# Reading a Nanobody Interface on a HicA Family Toxin

The target is a HicA family toxin of a type II toxin-antitoxin system, from Nostocaceae; the sequence shown may be one domain of it: MPQKIRELKAILQKAGFNYRPAKGSHTFWTHPLILDEPVTIAGKDGDDAPKYLEKQIKKVLNRLEELQKQSSKNDEDEA

The binder is a nanobody, numbered sequentially from its first residue, and its starting sequence is: QVQLQESGGGLVQAGGSLRLSCAASGNIDSIGSVGWYRQAPGKEREFVAAILSGGRTYYADSVKGRFTISRDNAKNTVYLQMNSLKPEDTAVYYCASDASYYWGQGTQVTVSS

Predicted structure:
């Protein structure tokens, strides 16, 4: 089932990403452990997410999970 | 406009030390949160260490106890002190910042046995 844009944003925010608004509906998402792979999200919160965005977010979340296993623990996952 | 420049790489024998610098150029108040990443030939880029604007640090398990990241806010520079270097630390090291959204060109670190 395709996810909505708002659901992807909520997943990133729960995972500890920060974001900046951009013009239009764009937002720019970064996490302090993966500053080399920012995610740009376009589209309305109620839209279905495009497949490339779902794949990108899955990749960065997997990378984040691996980094958290290899790095100091913090409380971001408990919220 | 803010740009990042890595420096301090070189050739060193195993057990040696290097200090890398990630310097921001341009008119900025802060370099922001900075992360170091490295990429060896044929491998994906991997996380090395990060320092947040508030000073909190993170290290990959492979470098804990050997590498130390620090910041000098007056110079808008972040340093990576690399001690007890091993041949597997050989890579091009890159820094990234949430203030600039750009990569530096990287600095080569080569550790010979």
């Amino acid at each position: 089932m395709p996810q909505k844009i708002r659901e992807l944003k909520a997943i990133l925010q729960k995972a500890g990403f920060n974001y900046r608004p951009a013009k239009g509906s764009h937002t720019f998402w970064t996490h302090p452990l993966i500053l080399d792979e920012p995610v740009t999200i376009a589209g309305k919160d109620g839209d279905d997410a495009p497949k490339y965005l779902e794949k990108q977010i899955k990749k960065v979340l997997n990378r984040l999970e691996e980094l958290q296993k290899q790095s100091s623990k913090n409380d971001e996952d408990e919220a | 406009q803010v740009q990042l420049q890595e420096s301090g790489g070189g050739l060193v024998q195993a057990g040696g030390s290097l200090r890398l610098s990630c310097a921001a150029s341009g008119n900025i108040d802060s370099i922001g949160s900075v992360g170091w990443y490295r990429q060896a030939p044929g491998k994906e880029r991997e996380f090395v260490a990060a320092i947040l604007s508030g000073g909190r640090t993170y290290y990959a398990d492979s470098v804990k106890g050997r590498f130390t990241i620090s910041r000098d806010n007056a110079k808008n520079t972040v340093y990576l002190q690399m001690n007890s270097l091993k041949p597997e630390d050989t890579a091009v090291y890159y820094c990234a910042s949430d203030a600039s959204y750009y990569w530096g060109q990287g600095t080569q670190v080569t550790v010979s046995s």

The structures and effects described here come from computer prediction, not measurement, and real binding may differ.

## CDR1 and CDR2, positions 35 to 59

The first variant carried three substitutions: G to E at position 35 in CDR1, and A to V at position 50 and R to T at position 56, both in CDR2. The starting design had no reliably modelled placement on the target, so the contacts of the old residues could not be read. The combination was predicted to destabilize the complex, and the starting design was kept. The new placement was equally uncertain, so the contacts offer no explanation.

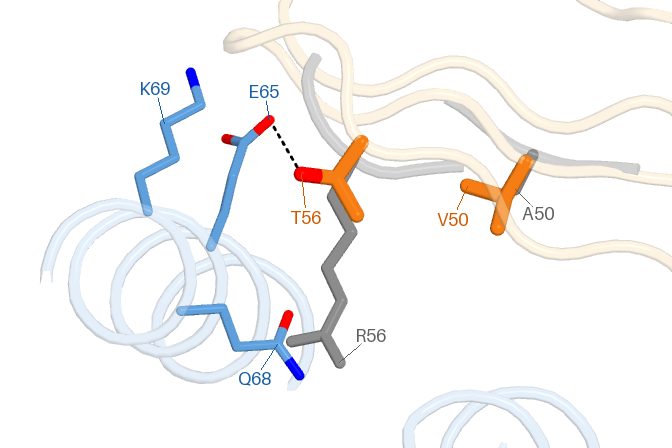
Close-up of R56T and A50V, with the old side chains in gray, the new ones in orange and the target's E65, Q68 and K69 in blue. Only one of the repeated predictions is pictured each time, with dashes for its possible hydrogen bonds; the description keeps to bonds found in a majority of the models.

The next variant stayed in CDR2, with T to Y at position 57 and Y to W at position 59. Again, nothing dependable could be said about what T57 and Y59 had touched. This pair was predicted to stabilize the complex, and it became the best design so far. Y57 now made two hydrogen bonds to the target's N74 through its own backbone, one of them backbone to backbone, and its side chain lay against the same residue. W59 paired backbone to backbone with the target's S72 and covered S72, K73 and N74. Both new side chains are larger than the old ones, so added contact surface may have helped, though the two effects cannot be separated.

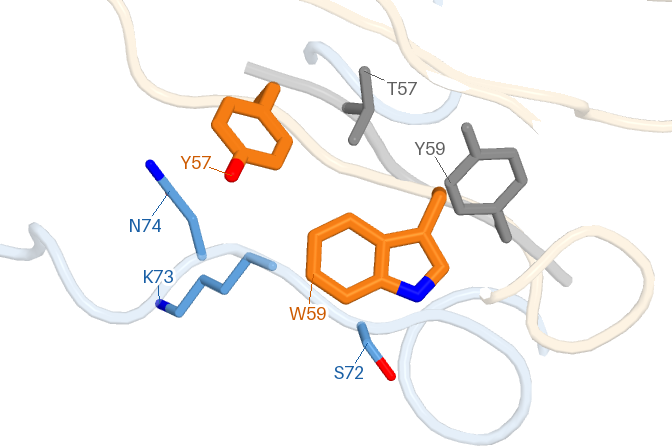
Close-up of Y59W and T57Y beside the target's S72, K73 and N74.

## CDR3 near R20, and the tip of CDR2

Attention moved to CDR3, with A to R at position 99. A99 had made only a glancing contact with the target's R20. The substitution was predicted to leave the stability of the complex about where it was, and it was not carried forward. R99 still only grazed R20. Two positively charged side chains have little reason to attract each other, which may be why the extra length brought no gain.

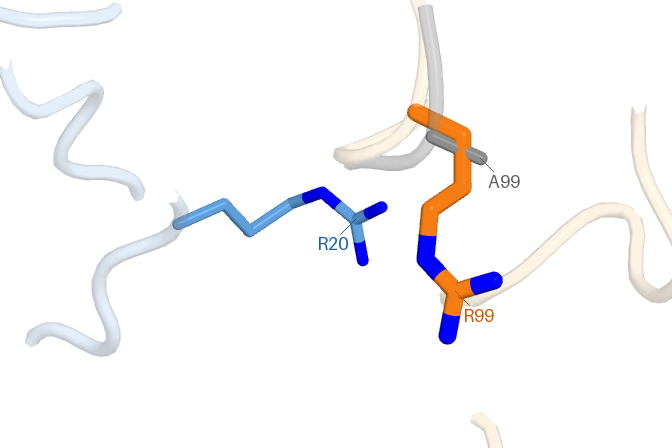
Close-up of A99R beside the target's R20.

A single substitution followed at the tip of CDR2: R to I at position 56. R56 had formed a salt bridge with the target's D77 and lain against it, but it also sat near K73, which carries the same positive charge. The variant was predicted to stabilize the complex and became the best design so far. I56 touched K73 and N74 only lightly, while the binder's neighboring G55 gained a hydrogen bond from its backbone to N74. Relief from the repulsion at K73 probably outweighed the lost salt bridge.

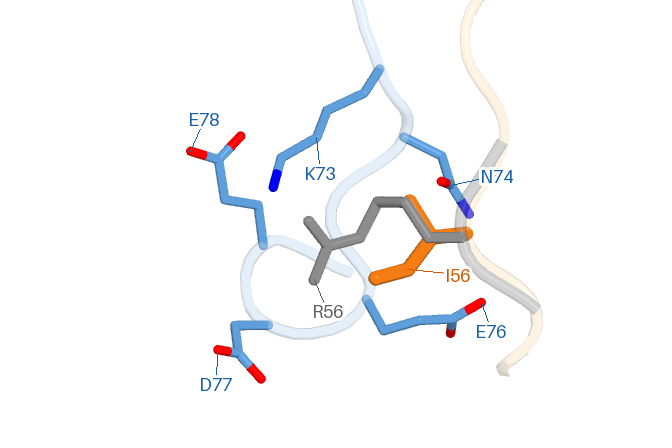
Close-up of R56I, with the target's K73, N74, E76, D77 and E78 drawn.

## CDR2 and CDR3 against P32 and F28

Three positions changed together next: S to T at position 33 in CDR1, L to F at position 52 in CDR2, and Y to N at position 101 in CDR3. S33 had lightly touched the target's L35, L52 had rested on P32, and Y101 had covered F28. The combination was predicted to destabilize the complex, so the previous design stayed in place. No trustworthy placement emerged from which to read new contacts. One plausible contributor is N101, since a small polar side chain is a poor substitute for an aromatic ring against phenylalanine, but the other two changes may share the blame.

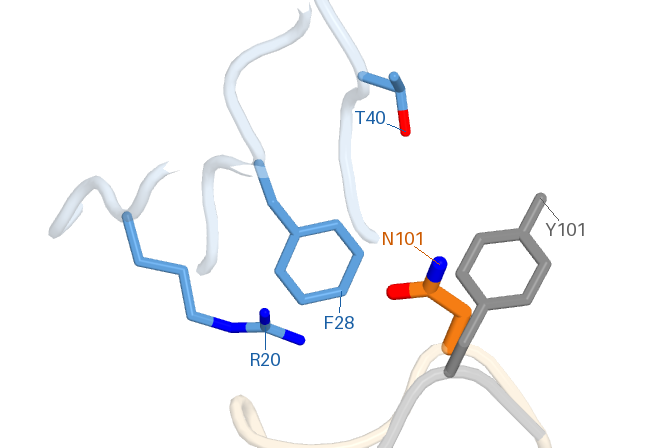
Close-up of Y101N, with the target's R20, F28 and T40 drawn.

Two of those positions were revisited with L to I at position 52 and Y to K at position 101, joined by I to G at position 56. L52 still rested on P32 and Y101 on F28, while I56 lightly touched K73 and N74. This variant, too, was predicted to destabilize the complex, and it was set aside. I52 and K101 kept their contacts, but G56 reached only N74. Elsewhere, the binder's Y37 came away from the target's L35, and the backbones of G55 and Y57 each lost a hydrogen bond to N74. Glycine adds flexibility as well as removing a side chain, so G56 may have loosened this stretch; the combination does not prove it.

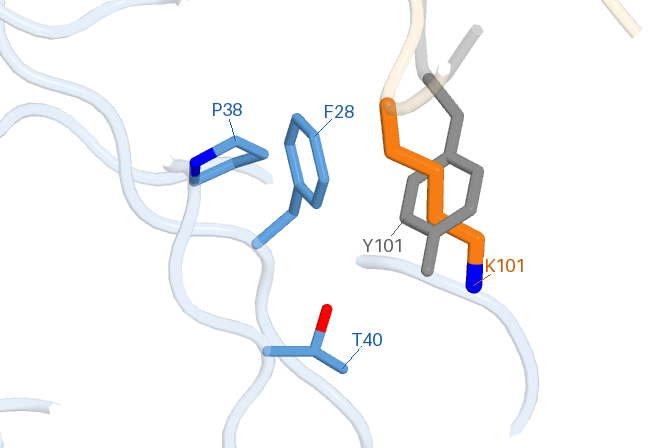
Close-up of Y101K, with the target's F28, P38 and T40 drawn.

Another triple variant combined L to V at position 52 with D to W at position 98 and S to T at position 100, the last two in CDR3. L52 lay on P32. D98 made a hydrogen bond to R20 through its backbone and packed against T30, and S100 brushed R20 and F28. The predicted effect was a large destabilization of the complex, and the best design so far did not change. The model could no longer place the binder dependably. Replacing an acidic residue beside the basic R20 with a bulky, uncharged one is a likely part of the problem, though not an isolated one.

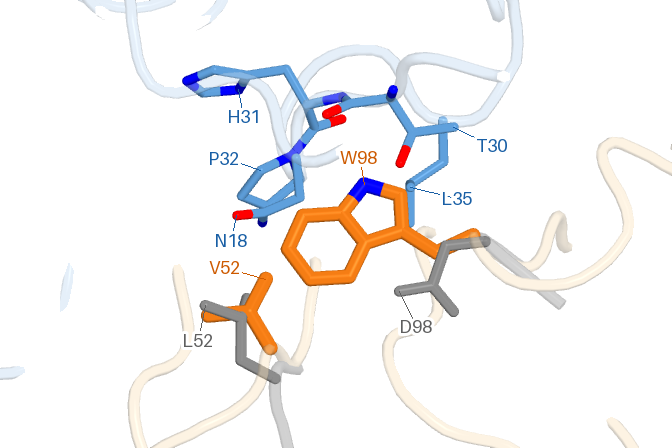
Close-up of D98W and L52V, with the variant laid onto the earlier design's pose and the target's N18, T30, H31, P32 and L35 drawn.

## The N74 edge and the R20 side

The following variant paired Y to R at position 57 with A to G at position 99. Y57 had held N74 through two backbone hydrogen bonds and side-chain packing, while A99 had just touched R20. Together the substitutions were predicted to destabilize the complex, and they were not kept. R57 retained its backbone-to-backbone bond with N74, but its side chain now lay against the target's E76. G99 had no lasting contact, and the binder's D98 lost its packing on T30. An arginine beside a glutamate is normally favorable, so that new contact apparently did not repay what was lost.

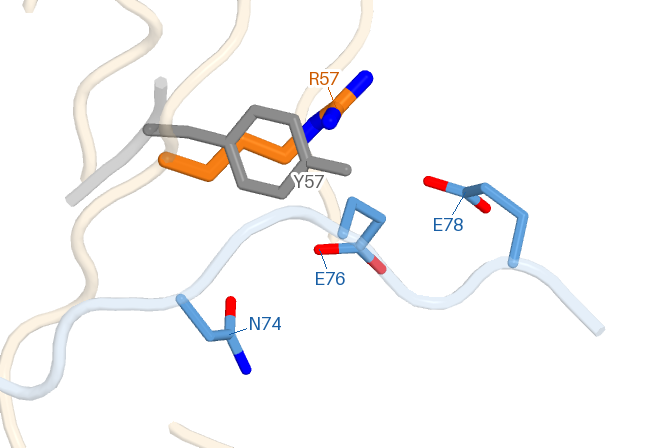
Close-up of Y57R beside the target's N74, E76 and E78.

Next came S to D at position 33, W to D at position 59 and A to R at position 99. S33 had touched L35 lightly; W59 had paired with the backbone of S72 and covered S72, K73 and N74; A99 had grazed R20. The trio was predicted to stabilize the complex and became the best design so far. D33 still made only light contact with L35. D59 kept the backbone pairing with S72 and added a hydrogen bond to N74, while R99 now packed on R20 despite the matching charges. Two hydrogen bonds elsewhere disappeared: one from G55's backbone to N74, the other from the binder's D61 to S72. A small polar side chain at position 59 may suit this polar strand, but the gain belongs to the set. The R99 substitution alone had made little difference in an earlier design.

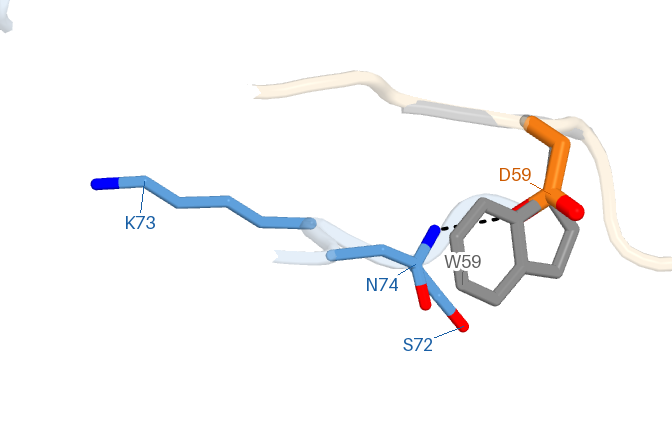
Close-up of W59D beside the target's S72, K73 and N74.

Two of the contact positions were then altered at once, with L to Y at position 52 and R to K at position 99. L52 was lying on P32, and R99 was packed on R20. The variant was predicted to destabilize the complex strongly, and the previous design remained the reference. Its placement was too uncertain to show new contacts. Tyrosine is considerably bulkier than leucine and may not have fitted against P32, although the lysine was not tested separately.

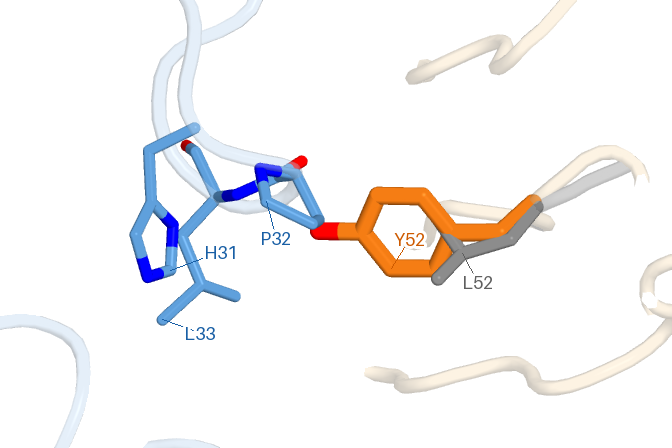
Close-up of L52Y, with the variant laid onto the earlier design's pose and the target's H31, P32 and L33 drawn.

## Tyrosines 57 and 58

Neighboring tyrosines were replaced in the next variant: Y to F at position 57 and Y to N at position 58. Y57 made its two backbone hydrogen bonds to N74 and packed there, while Y58 covered P32, L33 and K73. A strong destabilization of the complex was predicted, so neither substitution was carried forward. No dependable contacts remained to compare. Asparagine offers much less nonpolar surface than tyrosine for P32 and L33, which may account for some of the loss.

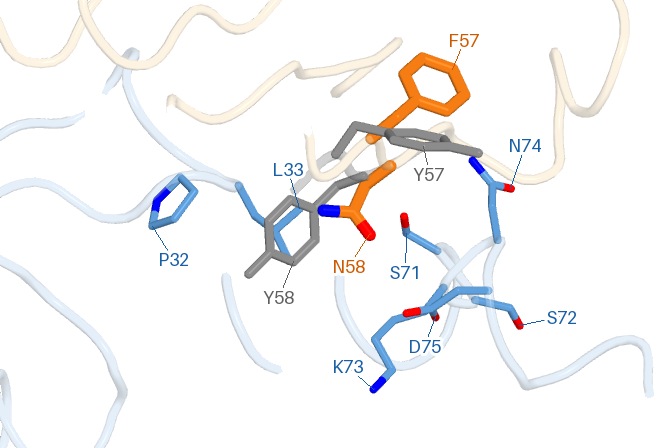
Close-up of Y58N and Y57F, with the target's P32, L33, S71, S72, K73, N74 and D75 drawn.

Position 57 changed again, this time from Y to P, along with G to Y at position 54. G54 had no lasting contact with the target; Y57 still had its backbone bonds and packing at N74. The pair was predicted to destabilize the complex by a wide margin, and the best design so far stood. The model gave no reliable new placement. Proline lacks the backbone N–H of other residues and restricts the chain, so it is a doubtful choice where the backbone bonds to the target.

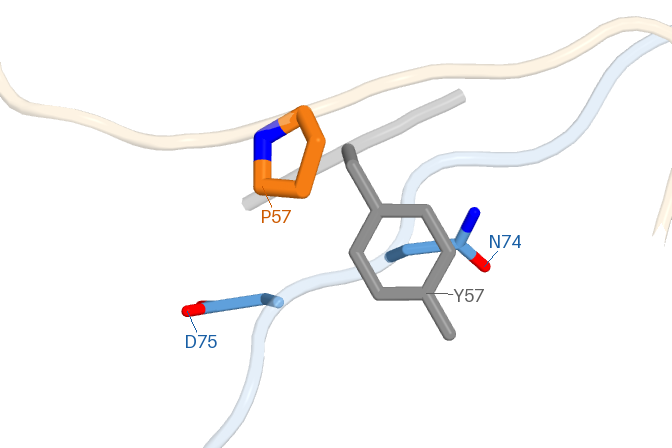
Close-up of Y57P beside the target's N74 and D75.

Y to F at position 57 then returned with a different partner, G to Y at position 35. G35 lightly touched the target's L35, and Y57 held N74 as before. The combination was predicted to be strongly destabilizing for the complex and was dropped. Its contacts could not be read with any confidence. The large ring added where glycine had been may have caused crowding, but F57 was present too, and its own effect remains unknown.

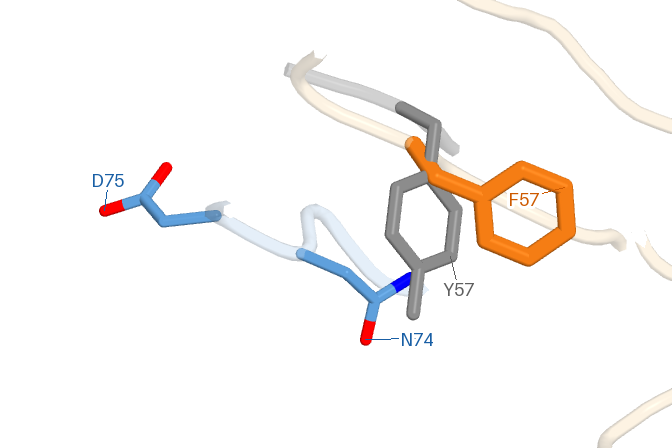
Close-up of Y57F, with the variant laid onto the earlier design's pose and the target's N74 and D75 drawn.

## The CDR2 turn, and position 100

G to Y at position 54 was now tried by itself. G54 had no steady contact with the target. The substitution was predicted to have almost no effect on the stability of the complex, and it was not adopted. Y54 also found no lasting contact, which fits a side chain pointing away from the interface. The comparison is useful: since Y54 alone did little in the same design, the large loss seen when it was combined with P57 most likely came from the proline.

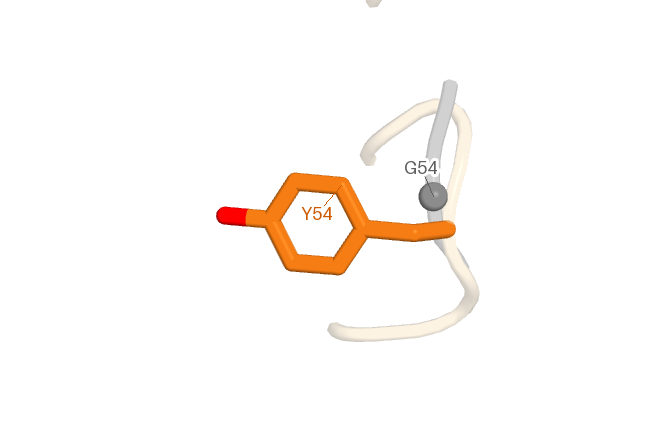
Close-up of G54Y, with no target residue close enough to be drawn.

One substitution on each side of the interface followed: L to T at position 52 and S to R at position 100. L52 rested on P32, whereas S100 had no steady contact in this design. The pair was predicted to stabilize the complex and became the best design so far. T52 kept the contact with P32 despite its smaller size, and R100 packed on F28. The longer arginine side chain probably gave CDR3 contact that serine could not reach, though the share owed to T52 is unknown.

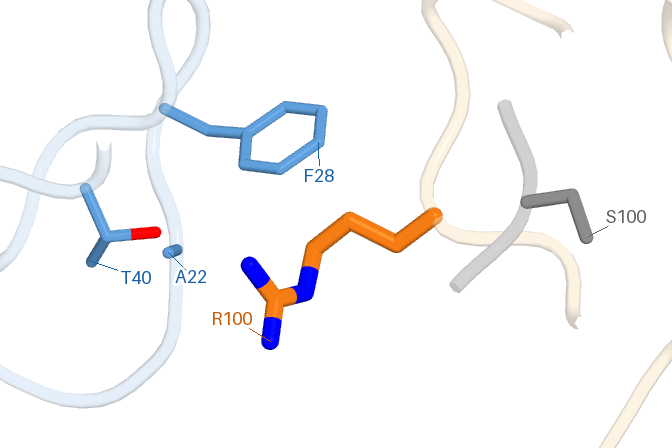
Close-up of S100R, with the target's A22, F28 and T40 drawn.

## K73, L35 and the two ends of the site

Two acidic residues entered CDR2 together: I to D at position 56 and Y to D at position 58. I56 was packed on K73, and Y58 covered P32, L33 and K73. The predicted result was a severe destabilization of the complex, and the variant was rejected. No firm placement was left to interpret. Acidic side chains might be expected to attract K73, so charge alone does not explain the result; the loss of Y58's ring from P32 and L33 is a more plausible cause.

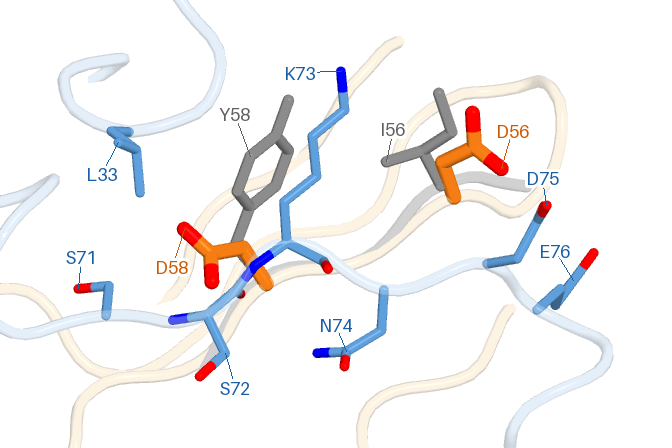
Close-up of Y58D and I56D, with the variant laid onto the earlier design's pose and the target's L33, S71, S72, K73, N74, D75 and E76 drawn.

The next variant joined Y to F at position 57 with two CDR3 substitutions, S to R at position 97 and D to I at position 98. Y57 had one backbone-to-backbone bond with N74 and packed on it, S97 lightly touched L35, and D98 formed a salt bridge with R20 while packing on T30. Together they were predicted to destabilize the complex greatly, leaving the best design so far unchanged. The new contacts were not resolved. Isoleucine cannot form a salt bridge with R20, which probably contributed, but three changes arrived at once.

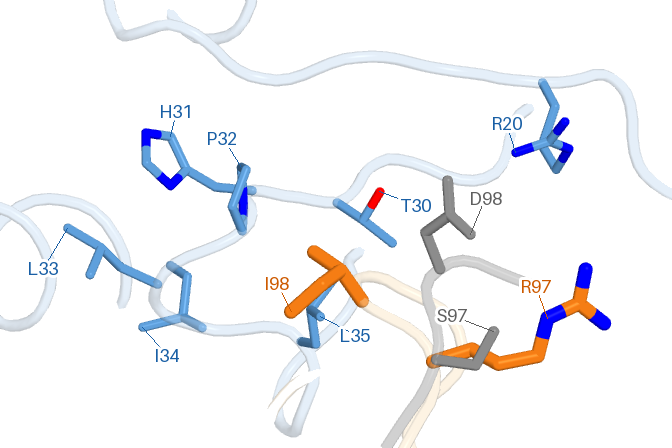
Close-up of D98I and S97R, with the variant laid onto the earlier design's pose and the target's R20, T30, H31, P32, L33, I34 and L35 drawn.

Another pair put V in place of G at position 35 and K in place of Y at position 57. G35 touched the target's L35 lightly, while Y57 kept its backbone bond and packing at N74. This variant was predicted to destabilize the complex strongly and was not carried forward. Once more, no dependable placement was available. Lysine lacks tyrosine's aromatic ring and may cover N74 less well, but the added bulk at position 35 could also be responsible.

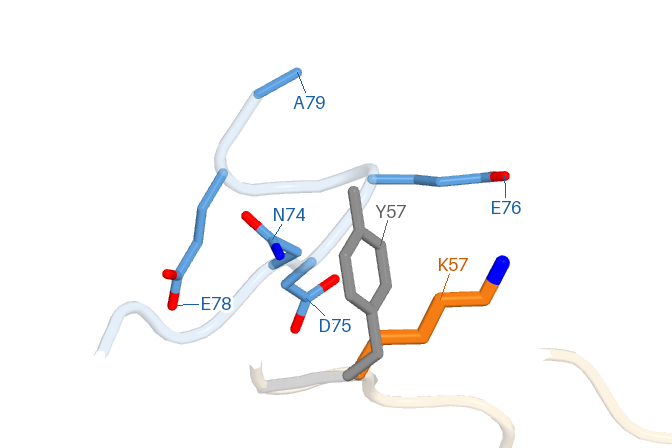
Close-up of Y57K, with the target's N74, D75, E76, E78 and A79 drawn.

## The complete interface

The best design overall was the one that introduced T52 and R100. It retained D33, I56, Y57, D59 and R99 from earlier variants, and was predicted to be far more stable in complex than the starting design: QVQLQESGGGLVQAGGSLRLSCAASGNIDSIGDVGWYRQAPGKEREFVAAITSGGIYYDADSVKGRFTISRDNAKNTVYLQMNSLKPEDTAVYYCASDRRYYWGQGTQVTVSS

Its modelled interface is only moderately certain. Besides the CDR contacts, the binder's framework takes part: Y37 hydrogen-bonds to the backbone of the target's L33 and L35, R45 forms a salt bridge with D36, and F47 packs on L33 and L67.

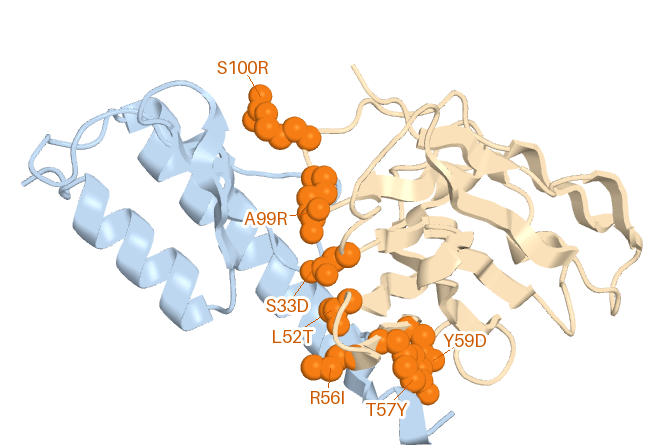
The whole final complex, with the target in pale blue, the binder in pale orange and the side chains that differ from the start as orange spheres.

## What this target wants from a binder

The predictions favor a CDR2 that runs along the target's S72 to N74 with its backbone available for hydrogen bonds. At position 57, tyrosine is the best-supported choice. Proline is the clearest one to avoid, while phenylalanine, lysine and arginine appeared only in losing combinations. Position 58 also seems to want tyrosine, whose ring covers P32, L33 and K73; asparagine and aspartate fared badly there, though never alone. At position 59, aspartate can bond to N74, but its benefit was not isolated.

Position 56 favors isoleucine over arginine, a result from a single substitution that fits avoiding positive charge near K73. Glycine and aspartate there came only in losing sets. Position 52 needs a side chain that rests on P32: threonine belonged to a winning pair, whereas the bulkier phenylalanine and tyrosine did not.

In CDR3, an acidic residue at position 98 suits R20, and both uncharged replacements, tryptophan and isoleucine, were in losing sets. Arginine at position 100 is favored for its reach to F28, with the credit shared with T52. Arginine at position 99 is tolerated, not clearly required. Finally, glycine at position 35 is the cautious choice, since glutamate, tyrosine and valine all appeared in variants that lost. Position 54 seems free to vary, having shown no steady contact with either glycine or tyrosine.